# Mutating a minibinder against a DUF241 domain-containing protein

The starting design was a helical minibinder of 90 residues, modelled against a DUF241 domain-containing protein from Pentapetalae.

Target: MASLYHVRSNSFPSGSHPSSIRKEEELSKMKTWEATSTSTSKSIGTGLSLLEDLYICLEDLLNVASTQKVISNHQGEKCMEELLDGSVGILDICGITRNTMPQVKENVQALHSALRRRKGDSSIEKSVAEYNFFTKKMKKNAKQLMTSLKQMESKFGVYPILNQDQDLAAVIRVLREVITMNMSILQSLLSYMAGPASKSKSTKWLMVARLMHKKRVISCEEDSQNFNELQCVEASLSTLLSEGTNVSKVQSVRDRLEALENAIESLENGLERMFRRLVRTRANLLNIMTQ

Starting design: MSEEKKEIIKKIEELKEKYGGNEELKEVFEKAIESVKGGKTEEENYDEWQKLVRKVRNKEAKRAADLLIMEPENKKKYLKRLDKRLKKLQ

Structure prediction before any mutation:
Amino acid sequence: MASLYHVRSNSFPSGSHPSSIRKEEELSKMKTWEATSTSTSKSIGTGLSLLEDLYICLEDLLNVASTQKVISNHQGEKCMEELLDGSVGILDICGITRNTMPQVKENVQALHSALRRRKGDSSIEKSVAEYNFFTKKMKKNAKQLMTSLKQMESKFGVYPILNQDQDLAAVIRVLREVITMNMSILQSLLSYMAGPASKSKSTKWLMVARLMHKKRVISCEEDSQNFNELQCVEASLSTLLSEGTNVSKVQSVRDRLEALENAIESLENGLERMFRRLVRTRANLLNIMTQ
Amino acid sequence: MSEEKKEIIKKIEELKEKYGGNEELKEVFEKAIESVKGGKTEEENYDEWQKLVRKVRNKEAKRAADLLIMEPENKKKYLKRLDKRLKKLQ
Repeated sequence: MASLYHVRSNSFPSGSHPSSIRKEEELSKMKTWEATSTSTSKSIGTGLSLLEDLYICLEDLLNVASTQKVISNHQGEKCMEELLDGSVGILDICGITRNTMPQVKENVQALHSALRRRKGDSSIEKSVAEYNFFTKKMKKNAKQLMTSLKQMESKFGVYPILNQDQDLAAVIRVLREVITMNMSILQSLLSYMAGPASKSKSTKWLMVARLMHKKRVISCEEDSQNFNELQCVEASLSTLLSEGTNVSKVQSVRDRLEALENAIESLENGLERMFRRLVRTRANLLNIMTQ
Repeated sequence: MSEEKKEIIKKIEELKEKYGGNEELKEVFEKAIESVKGGKTEEENYDEWQKLVRKVRNKEAKRAADLLIMEPENKKKYLKRLDKRLKKLQ
């Protein structure tokens, strides 16, 4: 048996074909996710899981003989080259982001260890300063990558599908949706790292609240509910430094560092799987195109 | 070593000579030659591809690295497409 997918060409008997229905279901789930997503670790993790399911469906599609024939024998190669160029940009940003995740874990672990072993104020202040220096650089880099990614998004998918075979056009549309979803997930992940959620509120709203001079109208509790794990740690560290290093506050920071470490590890694993799926899909597509 | 492998290596050497003024392209072509000569497995080629894509920043060098993940029977056609692509940038 050369390939399970090759032997199982049963995915193409009609327009109501089970593989076609599952593809539409997975695309619909991704569209819903994109419309409702937040830059939280749970939302990003959900998006990464949905994208993996979509890649599985795409892999099944690319193993269908009629799909391969359409790709290999048609003059739509310019649209396909656009897809290959766009995915290279995703791999570049993905690789830089992947390189950051171990560094985040190392810095989280170092700070957590310092808090666990040493309760002297000056030792803790040094460890917090080192952590904050790292996260400041991380945020700056994430914002730069978000800008690069937005530029890639604006240039992607502009090559017209017009004058393409209908079957080829359908394949190109699915591939473009997958690439677009990769970009959306990377944007959410980079936004998570950059921490922009607290500034998403209307500037008018903030100005009105300040003019009314009601300090607690914008309450820290509402901001805390919108914070991701990185922001929660940052806020807890600020409180720790300003109000002192009592046992309760140190334990609260340690708890948030554990939550952050778990979130970062989950995101790192999901990003690694996304990278591997994209690489496999590129190889498959490249080989189909050059048959 | 098979005649097809020798022909592929010869073509990669030609592209390395033509475009090796770009150091990143030169490195990619050198790794591709090593891969073909050493009879690398699919997994070894994916690992090397991954290293190259992370290392090189030039888009064309990243696209040239795709050569490592091509099936052997498709490498010759891809090298022709790559040559055509790189010629337009000169």

The binder's third helix lay against target L91, F275 and V279. Its fourth presented basic residues to target E81, D85 and D92, while the following loop and fifth helix covered target L286, N287 and T290.

All structures and binding effects here are computed predictions, and experiments might disagree. Each variant was built from, and compared with, the best design so far, called the template.

## 1. Y46F/M70Q

Binder Y46, in helix 3, had no steady contact, while M70, in the loop after helix 4, rested on target L286 and T290. The predicted interface was far worse, and the template was kept. No reliable binding arrangement emerged, so neither the lost hydroxyl nor the more polar loop residue could be singled out.

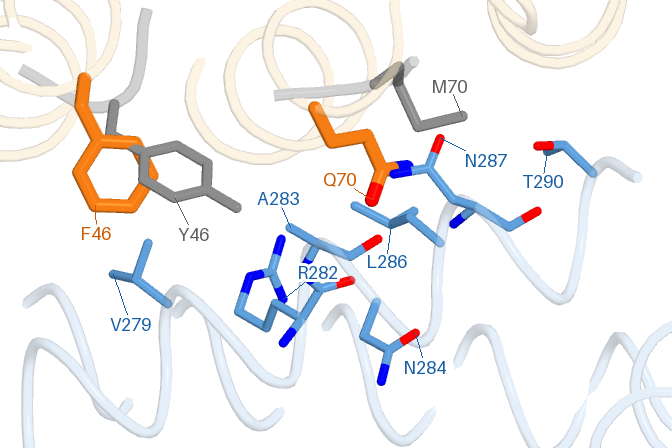
Y46F/M70Q laid onto the template's pose near target V279, A283, L286 and T290, with old side chains gray, new ones orange and target residues blue. Dashes in these pictures mark polar contacts in a single prediction; a bond that most other predictions lack is treated as absent in the text.

## 2. Q50E

Binder Q50, in helix 3, lay against target F275. The variant showed better predicted binding and became the template. Glutamate preserved that packing and added a salt bridge to target R98, suggesting that a negative charge on a similar shape suited this basic neighborhood.

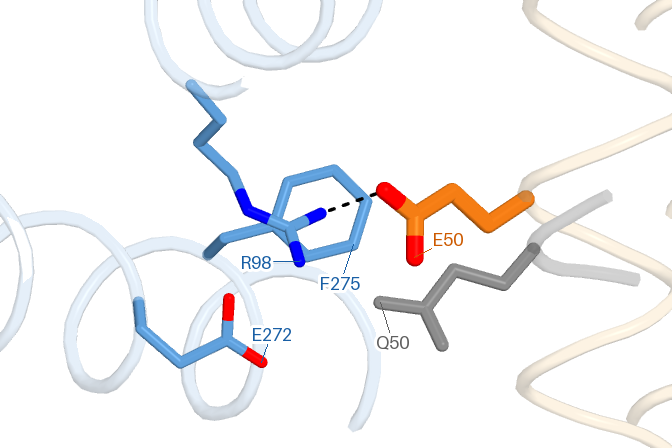
Q50E with target R98, E272 and F275.

## 3. M70A

Binder M70 now touched target L286, N287 and T290. The variant was predicted to be about as strong a binder as the template, which was retained. Alanine reached only target L286, and binder D66 and I69 lost their packing there. New contacts, including binder V53 on target V88, may have compensated; the long side chain appeared dispensable.

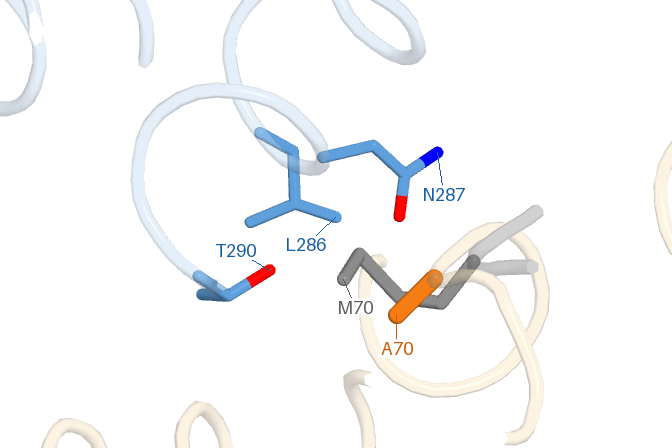
M70A with target L286, N287 and T290.

## 4. V53I/R63E

Binder V53, in helix 3, grazed target D92. Binder R63, in helix 4, formed salt bridges with target E81 and D85, despite the like charge of target R282 nearby. The modelled interface was far poorer, and both mutations were dropped. Neither new residue made steady contact, and binder K62 and R85 lost salt bridges too. Repulsion between glutamate and the acidic patch was plausible, although isoleucine's share was unknown.

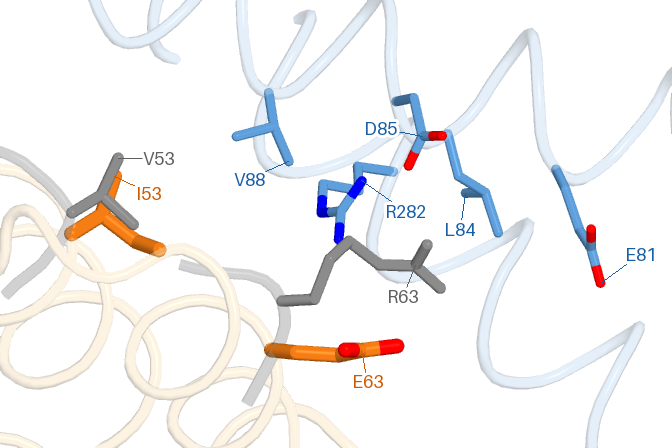
V53I/R63E with target E81, L84, D85, V88 and R282.

## 5. E42S

Binder E42, in helix 3, had no lasting contact with the target. Predicted binding improved, and E42S joined the template. Serine only brushed target A283, but binder Y46 gained packing on target R276, and binder D47 paired with target R98 while approaching the like-charged E272. The benefit was probably indirect, perhaps from a resettling of the helix.

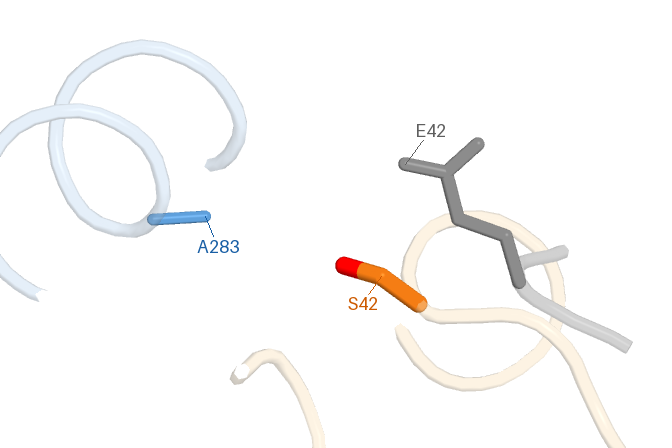
E42S with target A283.

## 6. R63S/E71L

Binder R63 paired with target E81 and D85 and packed on L84. Binder E71, in the loop, lay against target N287 and hydrogen-bonded to it through its own backbone. The variant was predicted to be a far weaker binder and was discarded. No dependable pose was found. Serine could not replace arginine's salt bridges, but leucine might also have disturbed the loop.

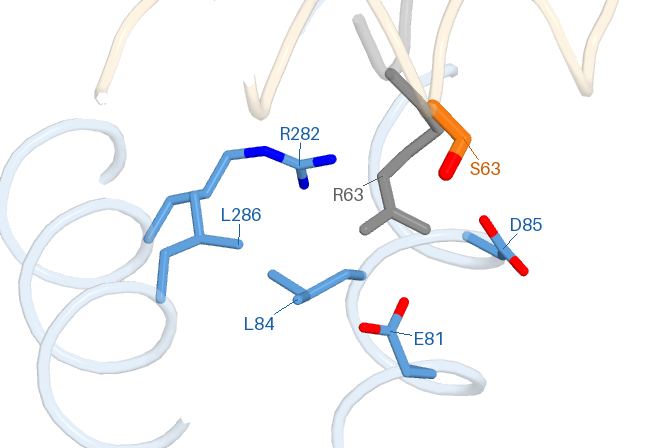
R63S laid onto the template's pose near target E81, L84, D85 and R282.

## 7. E43N

Binder E43, in helix 3, formed a salt bridge with target R280. The predicted interface was worse, so glutamate stayed. Asparagine made no steady contact, binder Y46 left target R276 and R280, and binder D47 lost target R98. Despite gains at target D92, the shorter, neutral residue apparently failed to hold this end of the helix.

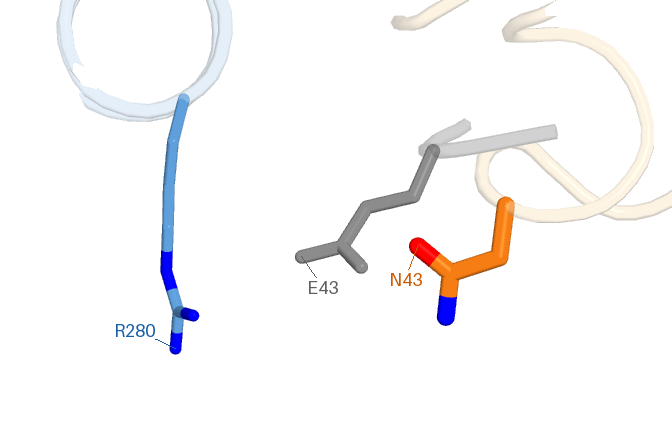
E43N with target R280.

## 8. E71Y

Binder E71 contributed packing and a backbone hydrogen bond at target N287. The variant showed far poorer predicted binding and was set aside. It had no trustworthy pose, leaving the cause uncertain, though a bulky ring may have been hard to fit where the loop approached the target.

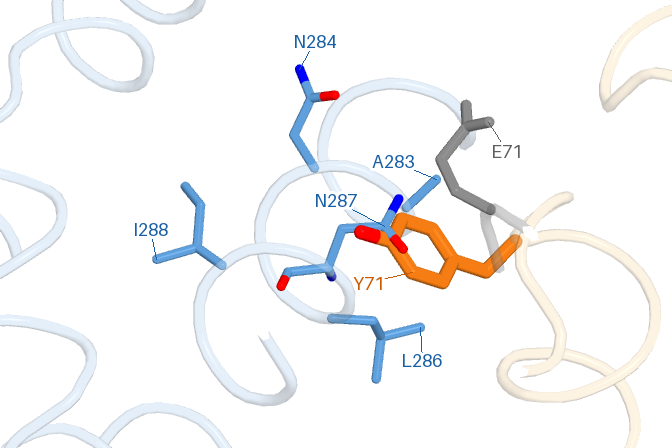
E71Y laid onto the template's pose near target N284, N287 and I288.

## 9. R63L

Binder R63 bridged target E81 and D85 and leaned on L84. Against the template, which was kept, the variant was a far weaker binder in the model. Leucine packed on target V88, but the pose shifted: binder R54 and R57 gained salt bridges, while E43 and D47 lost theirs. With serine and glutamate also faring badly in double mutants, arginine seemed to anchor the binder on the acidic patch.

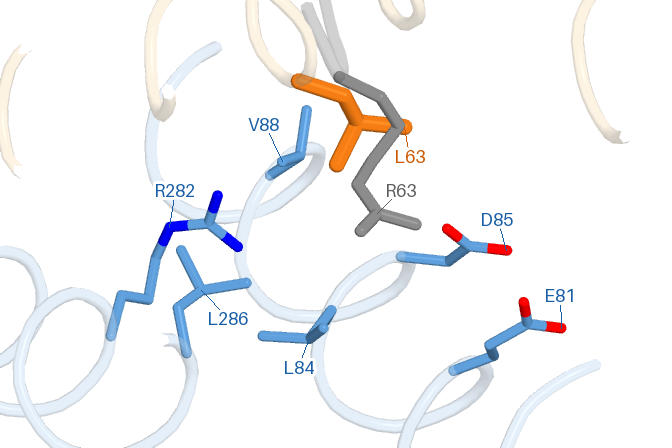
R63L with target E81, L84, D85 and V88.

## 10. W49Y/R85K

Binder W49, in helix 3, packed on target L91, V279 and R282; binder R85, in helix 5, paired with target E81 and D85. The predicted interface was better, and both mutations entered the template.

Tyrosine stayed on target V279 and hydrogen-bonded to R282, while lysine retained only the bridge to target D85. Binder V53 reached target L91, Y46 moved onto target A283, and E50 paired with target R276, although binder D47 lost its salt bridge. The smaller, polar ring may have let helix 3 seat better, but neither mutation was tested alone.

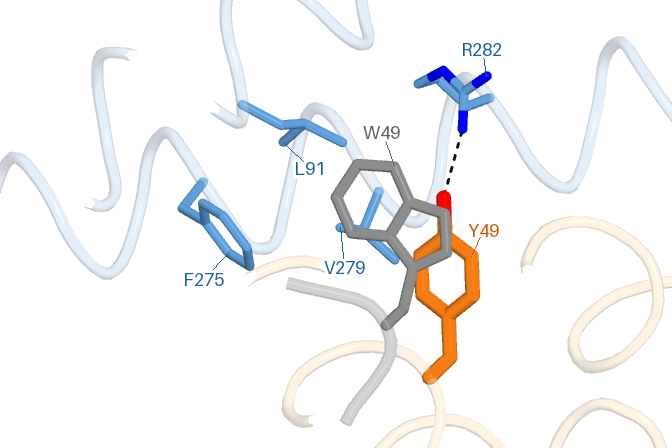
W49Y with target L91, F275, V279 and R282.

## 11. D66M

Binder D66, in helix 4, paired with target R282 and touched L286. Predicted binding was far poorer, and aspartate was retained. Methionine packed on target R282, A283 and L286, but binder R63 lost target E81 and L84. Extra nonpolar contact apparently could not replace an acid that may also have eased repulsion between the two arginines.

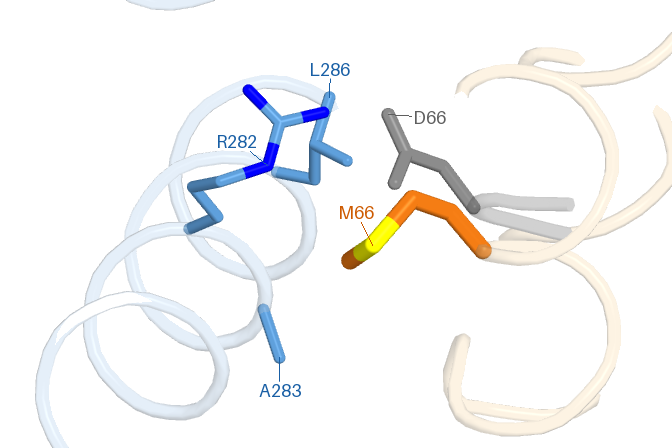
D66M with target R282, A283 and L286.

## 12. E71Q

Binder E71 sat against target N287, bonded through its backbone. The variant was predicted to be a roughly equivalent binder and was not adopted. Glutamine preserved both interactions, and binder R57 gained packing on target I96. Alongside the tyrosine result, this suggested that shape mattered more than charge here.

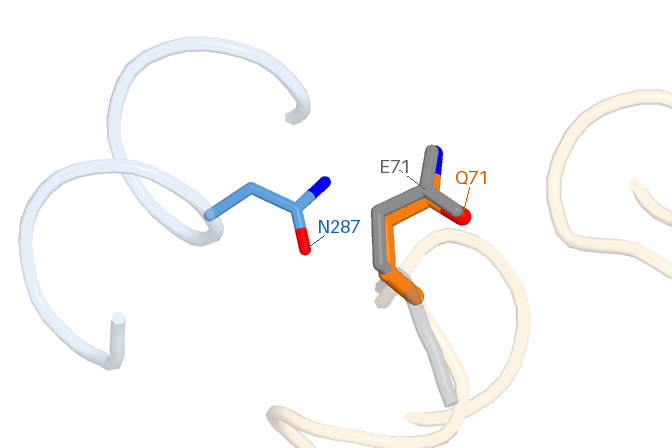
E71Q with target N287.

## 13. R57K/K77R

Binder R57, in the loop after helix 3, packed and formed a salt bridge with target D92; binder K77, in helix 5, touched target T290. The modelled interface was worse, and the template stood. K57 made no steady contact, while R77 hydrogen-bonded to the backbone of target T290. Binder E50 and R81 also lost salt bridges. Lysine's shorter reach may have mattered, but the two effects could not be separated.

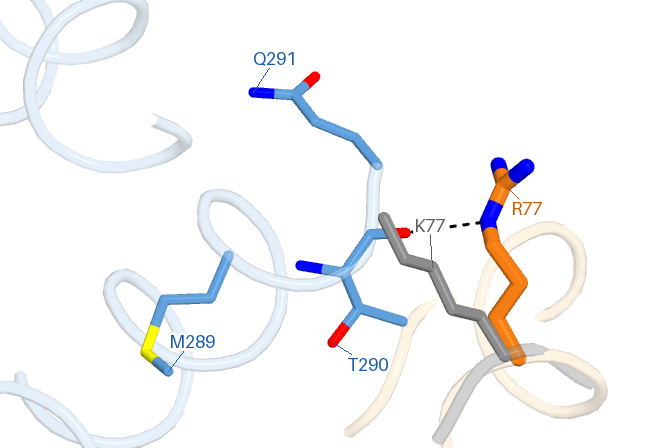
K77R with target M289, T290 and Q291.

## 14. M70F

Binder M70 covered target L286 and T290. The variant showed essentially unchanged predicted binding, so methionine remained. Phenylalanine touched the same pair, with gains and losses elsewhere. As with alanine, the site seemed tolerant of nonpolar residues of different sizes.

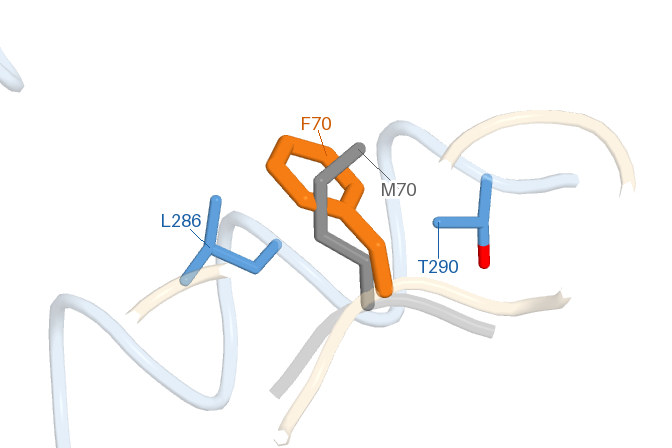
M70F with target L286 and T290, the template laid onto the variant's pose.

## What the target wants from a binder

The best design, from variant 10, carried E42S/W49Y/Q50E/R85K. It was predicted to bind far better than the start, with a confidently modelled interface.

Final design: MSEEKKEIIKKIEELKEKYGGNEELKEVFEKAIESVKGGKTSEENYDEYEKLVRKVRNKEAKRAADLLIMEPENKKKYLKRLDKKLKKLQ

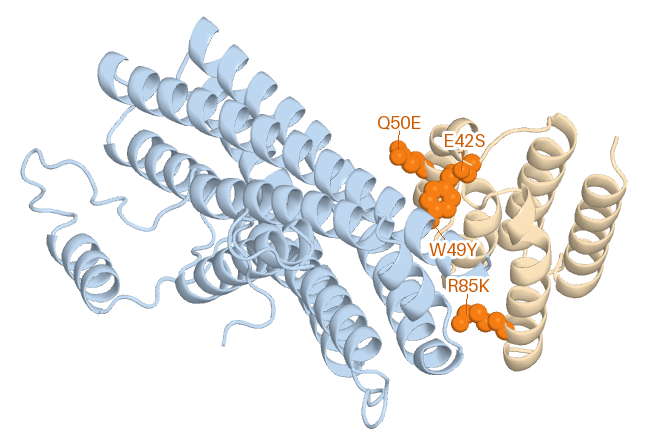
The final complex, with the target pale blue, the binder pale orange and the mutated side chains as orange spheres.

The predictions favor matching two oppositely charged regions. Binder R63 faced target E81 and D85, supported by K85, while binder R57 and K62 met target D92. Binder acids E43, E50 and D66 paired with target R280, R276 and R282, respectively.

Around these pairs, the models favor serine at binder position 42, aromatic packing on target V279 from binder Y46 and Y49, and a nonpolar residue at binder position 70 over target L286. Glutamate or glutamine suits binder position 71, beside target N287. The changes to avoid, on these predictions, are removing the charge at binder positions 43, 63 or 66, even for added nonpolar contact, and placing a bulky ring at 71.